User: How does this starting antibody Fv sit on its target, a DUF6894 domain-containing protein from Pseudomonadota?

Starting design: VH: DVQLQESGPSLVKPSQTLSLTCSVTGDSISSSRWSWIRKFPGNRLEYMGYVRSGGKTYYNPSLKSRISITRDTSKNQYYLDLNSVTTEDTATYYCANDFNFYWGQGTLVTVSA VL: DIVLTQSPATLSVTPGNSVSLSCRASQSVFKFLHWYQQKSHESPRLLIKYSSTLASGIPSRFRGRGRGTRFRLSINSVETEDFGMYFCQQLIGRFYTFGGGTKLEIK

Target: MPRYFFHTQIGEDVISDPTGIELRDPDAAWEAARETIRAALRHPQDQARLMTACLVVADADGEVVLEFPFSEAVALPADGTPTRH

In silico complex, binder last:
């Protein structure tokens, strides 16, 4: 399975994901990113800052596959739980 | 309420630089992803490039030698420069926010001798 | 490079009838495809995001479906305000490229 890296862009800062996670495809990466964001937003002290953040999903070659704004995670309906290792 | 508005000249001569400003109100351009898109006669849309949070810029390879996108966060504006224009660059130019789906009204730029 | 091919190029319809517009990608974009409407002298308006999610304020007569390389936009009971251009846009990678458009016009 491909490995995807979930970096967080907040303003000028980037919080890099050094490990990544193996997921089936970019749809699984989208659902994993969405759940990660929703979990982070349950902490109310960070919500205002995080609502302007973006999750950048990259492949093992460092190529950007998709970008996922934190604000979209709360706006879109859930389709199901992605499979994780 | 987020609003984007393009401004700049409506007529540019061949070989000159086309320069446009996008003025943004209701949101800060220091975050998110802010793009330039153009619509040619005949209704074809071309994604030109963007500036993102952190100030990094990325350009469509078809334009990379001619295009520059910059920003001024203190004015909440970002800019398009397209060098060495020809009549084929005649289009309606839009600024847009890629993540929140806001578009400017568009500005027609005609390249003519 | 991902190419989006929209068909038909022009679609003539009598108001009250239903239509379906096609967008085909040269490689899989999974569900990462938006649909826009653009009326004469207006900016593009988002209709459908991520293949099938109706954008805020868009009437339910618009419906999107598809995944991978084949996508469709349906308009049930076309109204006179629906005439104009329709574009698909893909979201894979850095550059969010567009299809060539479908013109919806009165028959």
């Amino acid at each position: 399975m491909p490995r995807y890296f979930f970096h967080t862009q907040i303003g000028e800062d980037v919080i890099s994901d050094p490990t990544g996670i193996e997921l089936r495809d970019p749809d699984a990466a989208w659902e994993a990113a969405r759940e990660t964001i929703r979990a982070a937003l349950r902490h109310p002290q960070d919500q205002a800052r995080l609502m302007t953040a973006c999750l950048v999903v990259a492949d093992a070659d460092g190529e950007v596959v998709l970008e996922f704004p934190f604000s979209e995670a709360v706006a879109l309906p859930a389709d199901g739980t992605p499979t994780r290792h | 309420d987020v609003q984007l508005q393009e401004s700049g000249p409506s007529l540019v001569k061949p070989s000159q630089t086309l320069s446009l400003t996008c003025s943004v109100t209701g949101d800060s351009i220091s975050s998110s992803r802010w793009s330039w898109i153009r619509k040619f006669p005949g209704n074809r849309l071309e994604y030109m490039g963007y500036v993102r949070s952190g100030g990094k810029t990325y350009y469509n390879p078809s334009l990379k030698s001619r295009i520059s996108i910059t920003r001024d966060t203190s004015k909440n504006q970002y800019y398009l420069d397209l060098n060495s224009v020809t009549t084929e660059d005649t289009a309606t130019y839009y600024c847009a926010n890629d993540f929140n789906f806001y578009w400017g009204q568009g500005t027609l730029v005609t390249v003519s001798a | 490079d991902i190419v989006l091919t929209q068909s038909p190029a022009t679609l003539s319809v009598t108001p009250g009838n239903s239509v379906s517009l096609s967008c085909r990608a040269s490689q899989s974009v999974f569900k990462f495809l938006h649909w826009y409407q653009q009326k004469s002298h207006e900016s593009p308006r988002l209709l459908i995001k991520y293949s099938s999610t109706l954008a805020s304020g868009i009437p339910s007569r618009f419906r999107g479906r598809g995944r991978g390389t084949r996508f469709r936009l349906s308009i049930n009971s076309v109204e006179t305000e629906d005439f104009g251009m329709y574009f698909c846009q893909q979201l894979i990678g850095r550059f969010y490229t567009f299809g060539g458009g479908t013109k919806l016009e009165i028959k």

Advisor: Numbering each chain sequentially, heavy R33 and R52 form salt bridges with E67 on a target strand, with heavy F99 packed alongside. Light CDR-L1 and CDR-L2 cover the target's P26, D27, W30, E72 and L76, while CDR-L3 lies along its V64 and V65. All structures and binding effects here are computed, not measured, and may be mistaken.

User: What does the first round, heavy G54Q + light F32I + light T53I, do?

Advisor: Heavy G54 makes a backbone hydrogen bond with target G11, light F32 rests on target P26, W30 and L66, and light T53 meets target L76. The variant is expected to be a much weaker binder than the start. It has no reliable placement. Losing the aromatic ring may matter, but the changes cannot be separated.

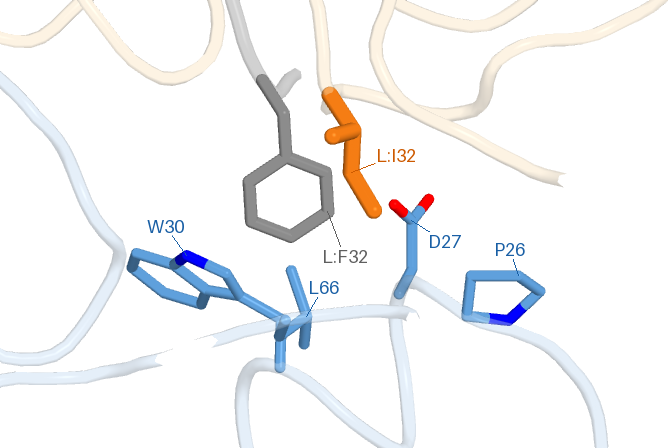
Light F32I beside target P26, D27, W30 and L66, with the old side chain gray, the new one orange and the target's residues blue. Only one of the repeated predictions is pictured each time, with dashes for its possible hydrogen bonds; the text follows the consensus of the predictions, so the two can differ.

User: What about heavy R52D?

Advisor: Heavy R52, in CDR-H2, pairs with target E67. With aspartate, the design is expected to be a far weaker binder than the start. No dependable pose emerges, plausibly because a short acid removes the salt bridge and faces a like charge.

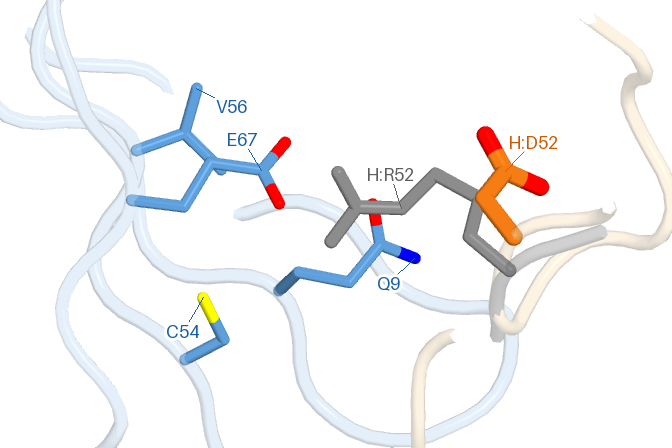
Heavy R52D laid onto the earlier pose, with target Q9, C54, V56 and E67.

User: And heavy G54S?

Advisor: This CDR-H2 glycine bonds backbone to backbone with target G11. Serine is expected to give a weaker binder, so the start remains the running best. It only grazes target Q9, G11 and E12, while heavy S53 gains a hydrogen bond to the G11 backbone. Glycine's flexibility may let the loops meet more comfortably.

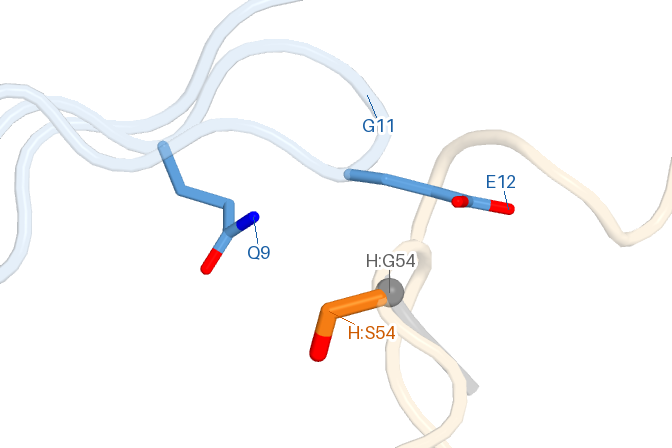
Heavy G54S near target Q9, G11 and E12.

User: How does heavy R52N fare?

Advisor: It replaces the same arginine that pairs with target E67. A much weaker binder than the start is expected, and its placement is uncertain. Asparagine is neutral, so repulsion alone cannot explain both replacements. The position probably needs arginine's positive charge, its reach, or both.

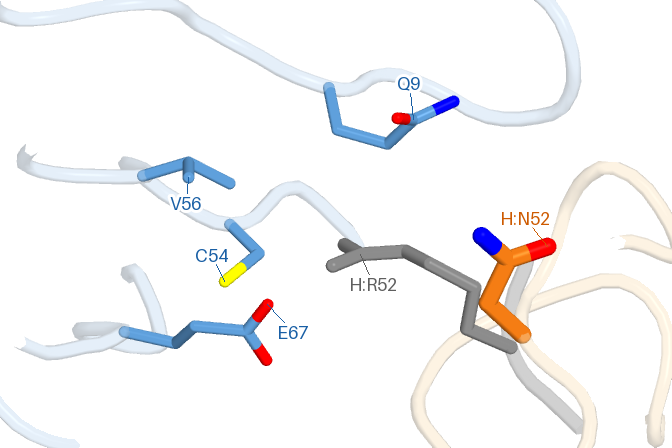
Heavy R52N overlaid on the earlier pose, with target Q9, C54, V56 and E67.

User: What happens with light F30Y?

Advisor: Light F30, in CDR-L1, lies against target D25, P26 and D27. This variant is expected to be a stronger binder and becomes the running best. Tyrosine still covers P26 and D27. Its hydroxyl may suit this polar edge, though no new contact explains the gain.

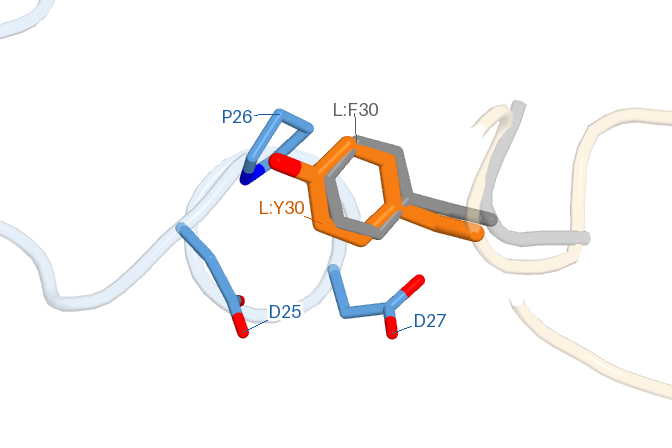
Light F30Y beside target D25, P26 and D27.

User: From there, what does heavy S53P do?

Advisor: Heavy S53, in CDR-H2, brushes target Q9 and G11. Predicted binding is about the same, and serine stays. Proline settles against Q9, but that extra packing apparently adds little.

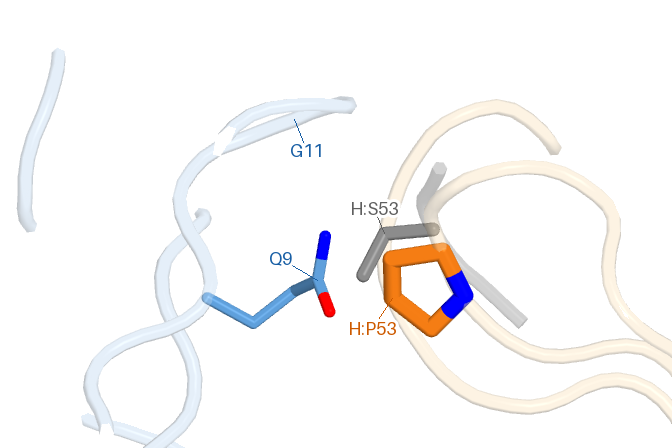
Heavy S53P near target Q9 and G11.

User: And light G93P?

Advisor: The backbone of light G93, in CDR-L3, hydrogen-bonds to that of target V65. The proline version is expected to be a weaker binder than the running best. Proline meets target E63 and the antibody shifts. Heavy S31, R33 and Y50 gain hydrogen bonds to target Q9, V64 and E63, respectively, but the salt bridges to target E67 go, as does heavy F99's contact with target C54. Proline's rigid backbone, which lacks an amide hydrogen, probably disrupts the pairing with the strand.

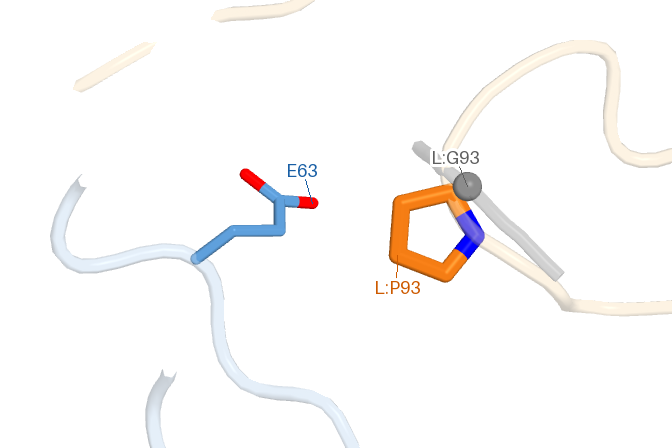
Light G93P near target E63, with the old binder laid onto the new pose.

User: What comes of light F32Y?

Advisor: Light F32, in CDR-L1, sits on the hydrophobic patch of target P26, W30 and L66. Tyrosine is expected to make a far weaker binder and is dropped. It keeps W30 and L66 and hydrogen-bonds to the P26 backbone, while heavy F101 gains contact with target E72. These contacts do not explain the loss, though burying a hydroxyl may cost more than its bond repays.

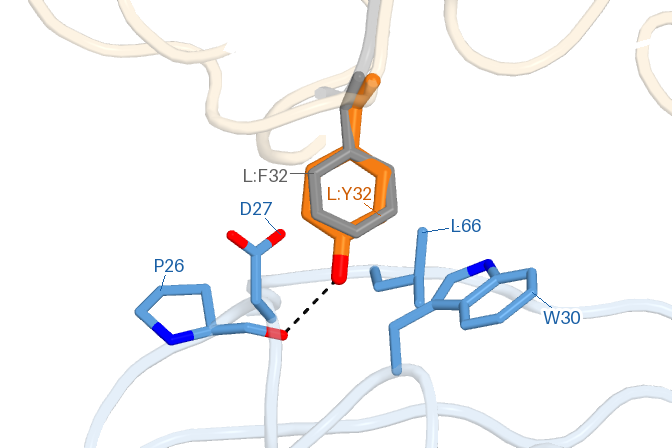
Light F32Y among target P26, D27, W30 and L66.

User: How about light Y30E + light K31V + light Y50F?

Advisor: Light Y30 covers target P26 and D27, light K31 touches target W30 and pairs with E31, and light Y50 meets target E72 and L76. The combination is expected to be a much weaker binder than the running best. Its position on the target is unresolved. Adding an acid and removing a base beside an acidic helix is a plausible cause, but no change is isolated.

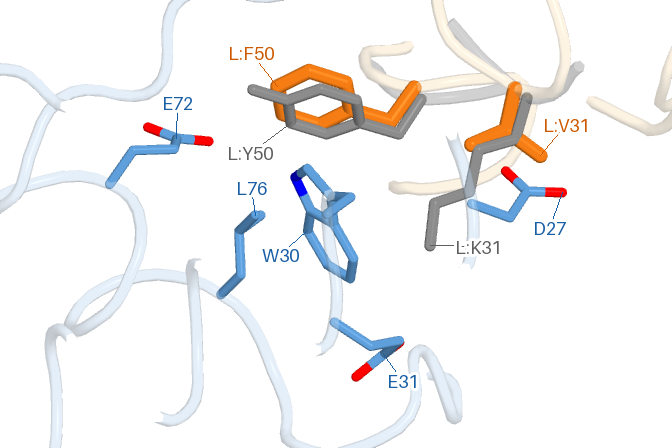
Light Y50F and light K31V laid onto the earlier pose, with target D27, W30, E31, E72 and L76.

User: And heavy Y50F + heavy S53G + light R94Y?

Advisor: Heavy Y50 skims target E67, heavy S53 skims target Q9 and G11, and light R94 rests on target V64. A weaker binder is expected, so none is kept. Neither new heavy residue holds a steady contact, while light Y94 lies against target V64 and E67. Losing positive charge near E67 could contribute, as could either heavy change.

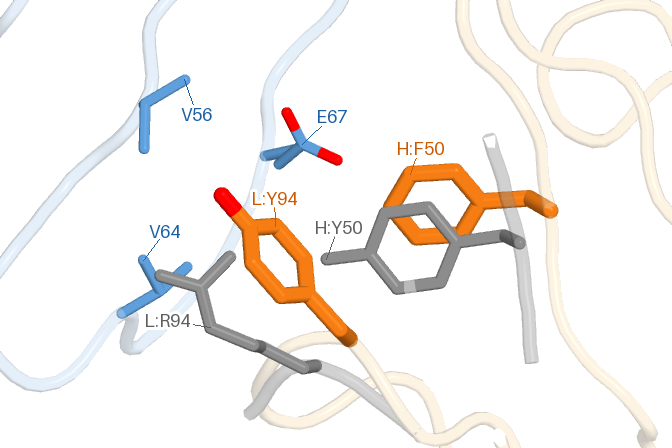
Light R94Y and heavy Y50F near target V56, V64 and E67.

User: What does light K31R do?

Advisor: The lysine leans on target W30 and forms a salt bridge with E31. With arginine, the design is expected to be a stronger binder, making it the running best. It retains those contacts and adds packing and a salt bridge with target D27. Its broad charged group probably spans the helix's acids better than lysine's tip.

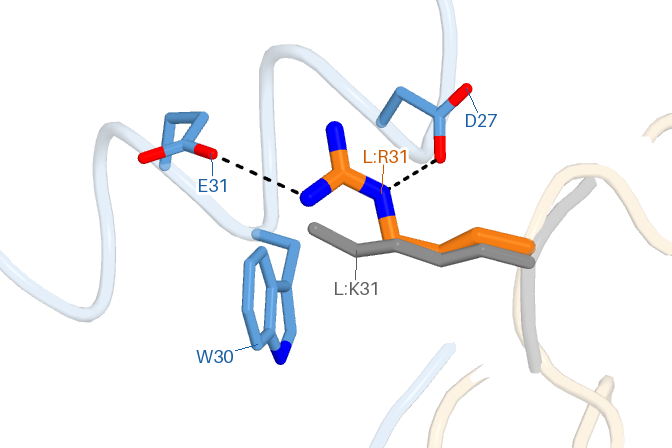
Light K31R beside target D27, W30 and E31.

User: What about heavy S31K + light F32L + light G93R?

Advisor: Heavy S31 grazes target T52, light F32 contacts target P26, D27, W30 and L66, and light G93 bonds to target V65. This is expected to be a far weaker binder than the running best, and no clear pose is found. Disturbing the hydrophobic patch and the backbone pairing together may be responsible.

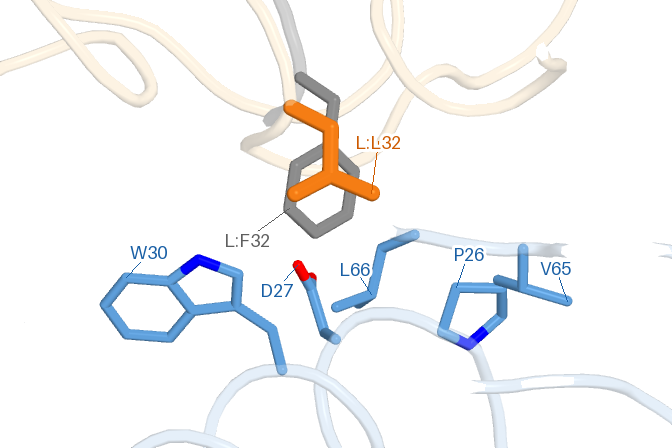
Light F32L with target P26, D27, W30, V65 and L66.

User: How does heavy S30D + heavy F99L + heavy F101Y turn out?

Advisor: Heavy S30 brushes target G11. In CDR-H3, heavy F99 covers target C54, E67 and P69, while heavy F101 has no lasting contact. The result is expected to be a stronger binder, and all three changes carry forward. Heavy Y101 packs against target E72 and hydrogen-bonds to it, heavy L99 keeps target E67 and P69, and heavy D30 only skims target G11 and E12. Heavy R52 also settles against target Q9. The tyrosine's bond is an appealing explanation, but this round cannot assign credit.

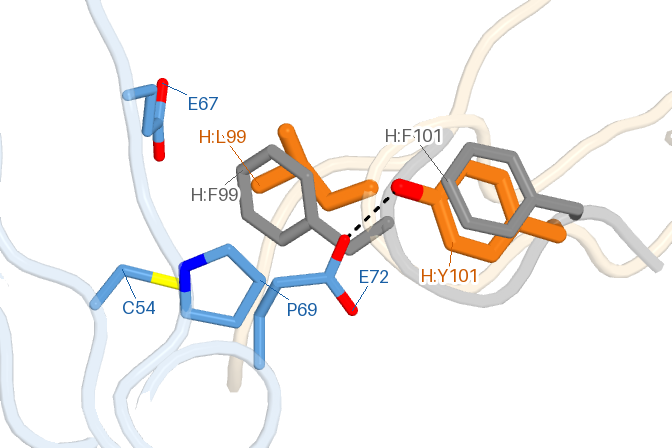
Heavy F99L and heavy F101Y beside target C54, E67, P69 and E72.

User: And heavy S53A?

Advisor: The serine lightly touches target Q9 and G11. The variant is expected to bind about as well as the running best, which stays in place. Alanine makes the same faint contacts, suggesting that the hydroxyl contributes little.

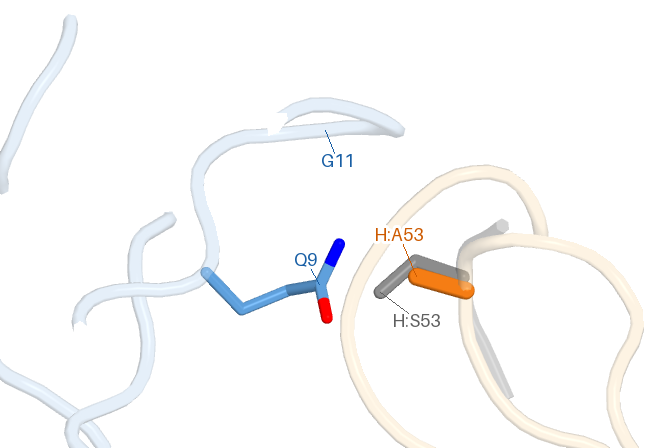
Heavy S53A near target Q9 and G11.

User: What follows from heavy G54N + light F32M + light F95N?

Advisor: By now heavy G54 only grazes target Q9, G11 and E12. Light F32 covers target P26, D27, W30 and L66, and light F95 has no steady target partner. A much weaker binder is expected, and the set is dropped.

Light M32 keeps only target W30 and L66, heavy N54 skims target Q9, E12 and V14, and light N95 stays out of steady contact. Heavy R52 trades packing for a hydrogen bond with target Q9, heavy S53 also bonds there, and light I92 reaches target P26. However, light Y50 loses its packing with target E72, and light G93 its bond to target V65. Methionine may fill the patch less well than a flat ring, though the other changes could share the blame.

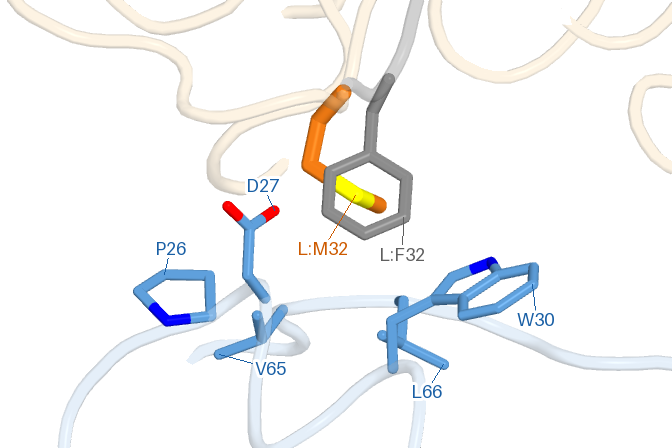
Light F32M with target P26, D27, W30, V65 and L66.

User: And heavy S31D + light L54F + light Y96G?

Advisor: Heavy S31 just reaches target T52, light Y96 just reaches target E67, and light L54 has no regular contact. Expected binding is essentially unchanged, so the running best stands. Heavy D31 packs against target T52, and neither new light residue holds onto the target. Heavy R52 gains a hydrogen bond to target Q9, and light K49 meets target L76. These peripheral changes may matter little or offset one another.

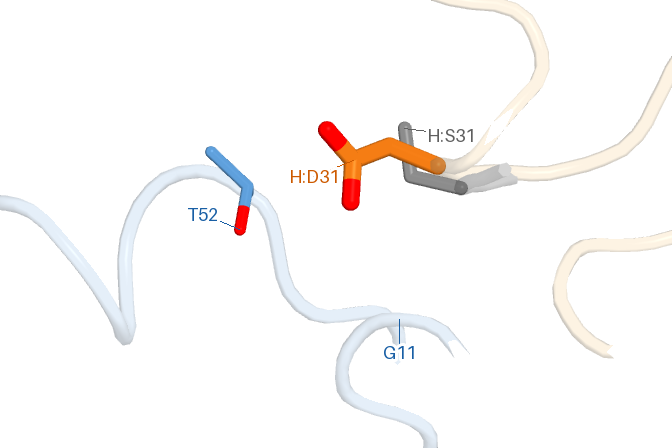
Heavy S31D near target G11 and T52.

User: Which design is best overall?

Advisor: The one carrying light F30Y + light K31R + heavy S30D + heavy F99L + heavy F101Y. It is expected to be a much stronger binder than the start, and its interface is modelled with confidence.

Final design: VH: DVQLQESGPSLVKPSQTLSLTCSVTGDSIDSSRWSWIRKFPGNRLEYMGYVRSGGKTYYNPSLKSRISITRDTSKNQYYLDLNSVTTEDTATYYCANDLNYYWGQGTLVTVSA VL: DIVLTQSPATLSVTPGNSVSLSCRASQSVYRFLHWYQQKSHESPRLLIKYSSTLASGIPSRFRGRGRGTRFRLSINSVETEDFGMYFCQQLIGRFYTFGGGTKLEIK

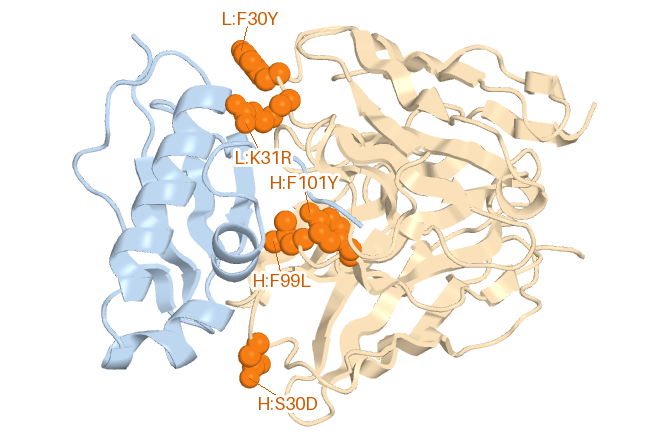
The whole final complex, with the target pale blue, the binder pale orange and side chains that differ from the start as orange spheres.

User: What does this target want from a binder?

Advisor: The predictions favor long, positive side chains facing its acids: heavy R33 and R52 at target E67, light R31 at target D27 and E31, and, from the framework, light R67 at target D27 and light K49 at target E72. They favor phenylalanine at light 32 on the patch of target P26, W30 and L66, with tyrosine at light 30 on its polar edge. Light Y50 and heavy Y101 offer hydrogen bonds to target E72, and heavy L99 supplies hydrophobic packing at target P69, although the heavy pair is only assessed within a group. Glycine is preferred at light 93, where the backbone pairs with target V65, and at heavy 54, beside the target's G11 loop.

They argue against a short acidic or neutral residue at heavy 52, proline at light 93 and, less certainly, a more acidic CDR-L1. Every variant replacing light F32 is predicted to bind far more weakly, even when the only addition is a hydroxyl that makes a new hydrogen bond.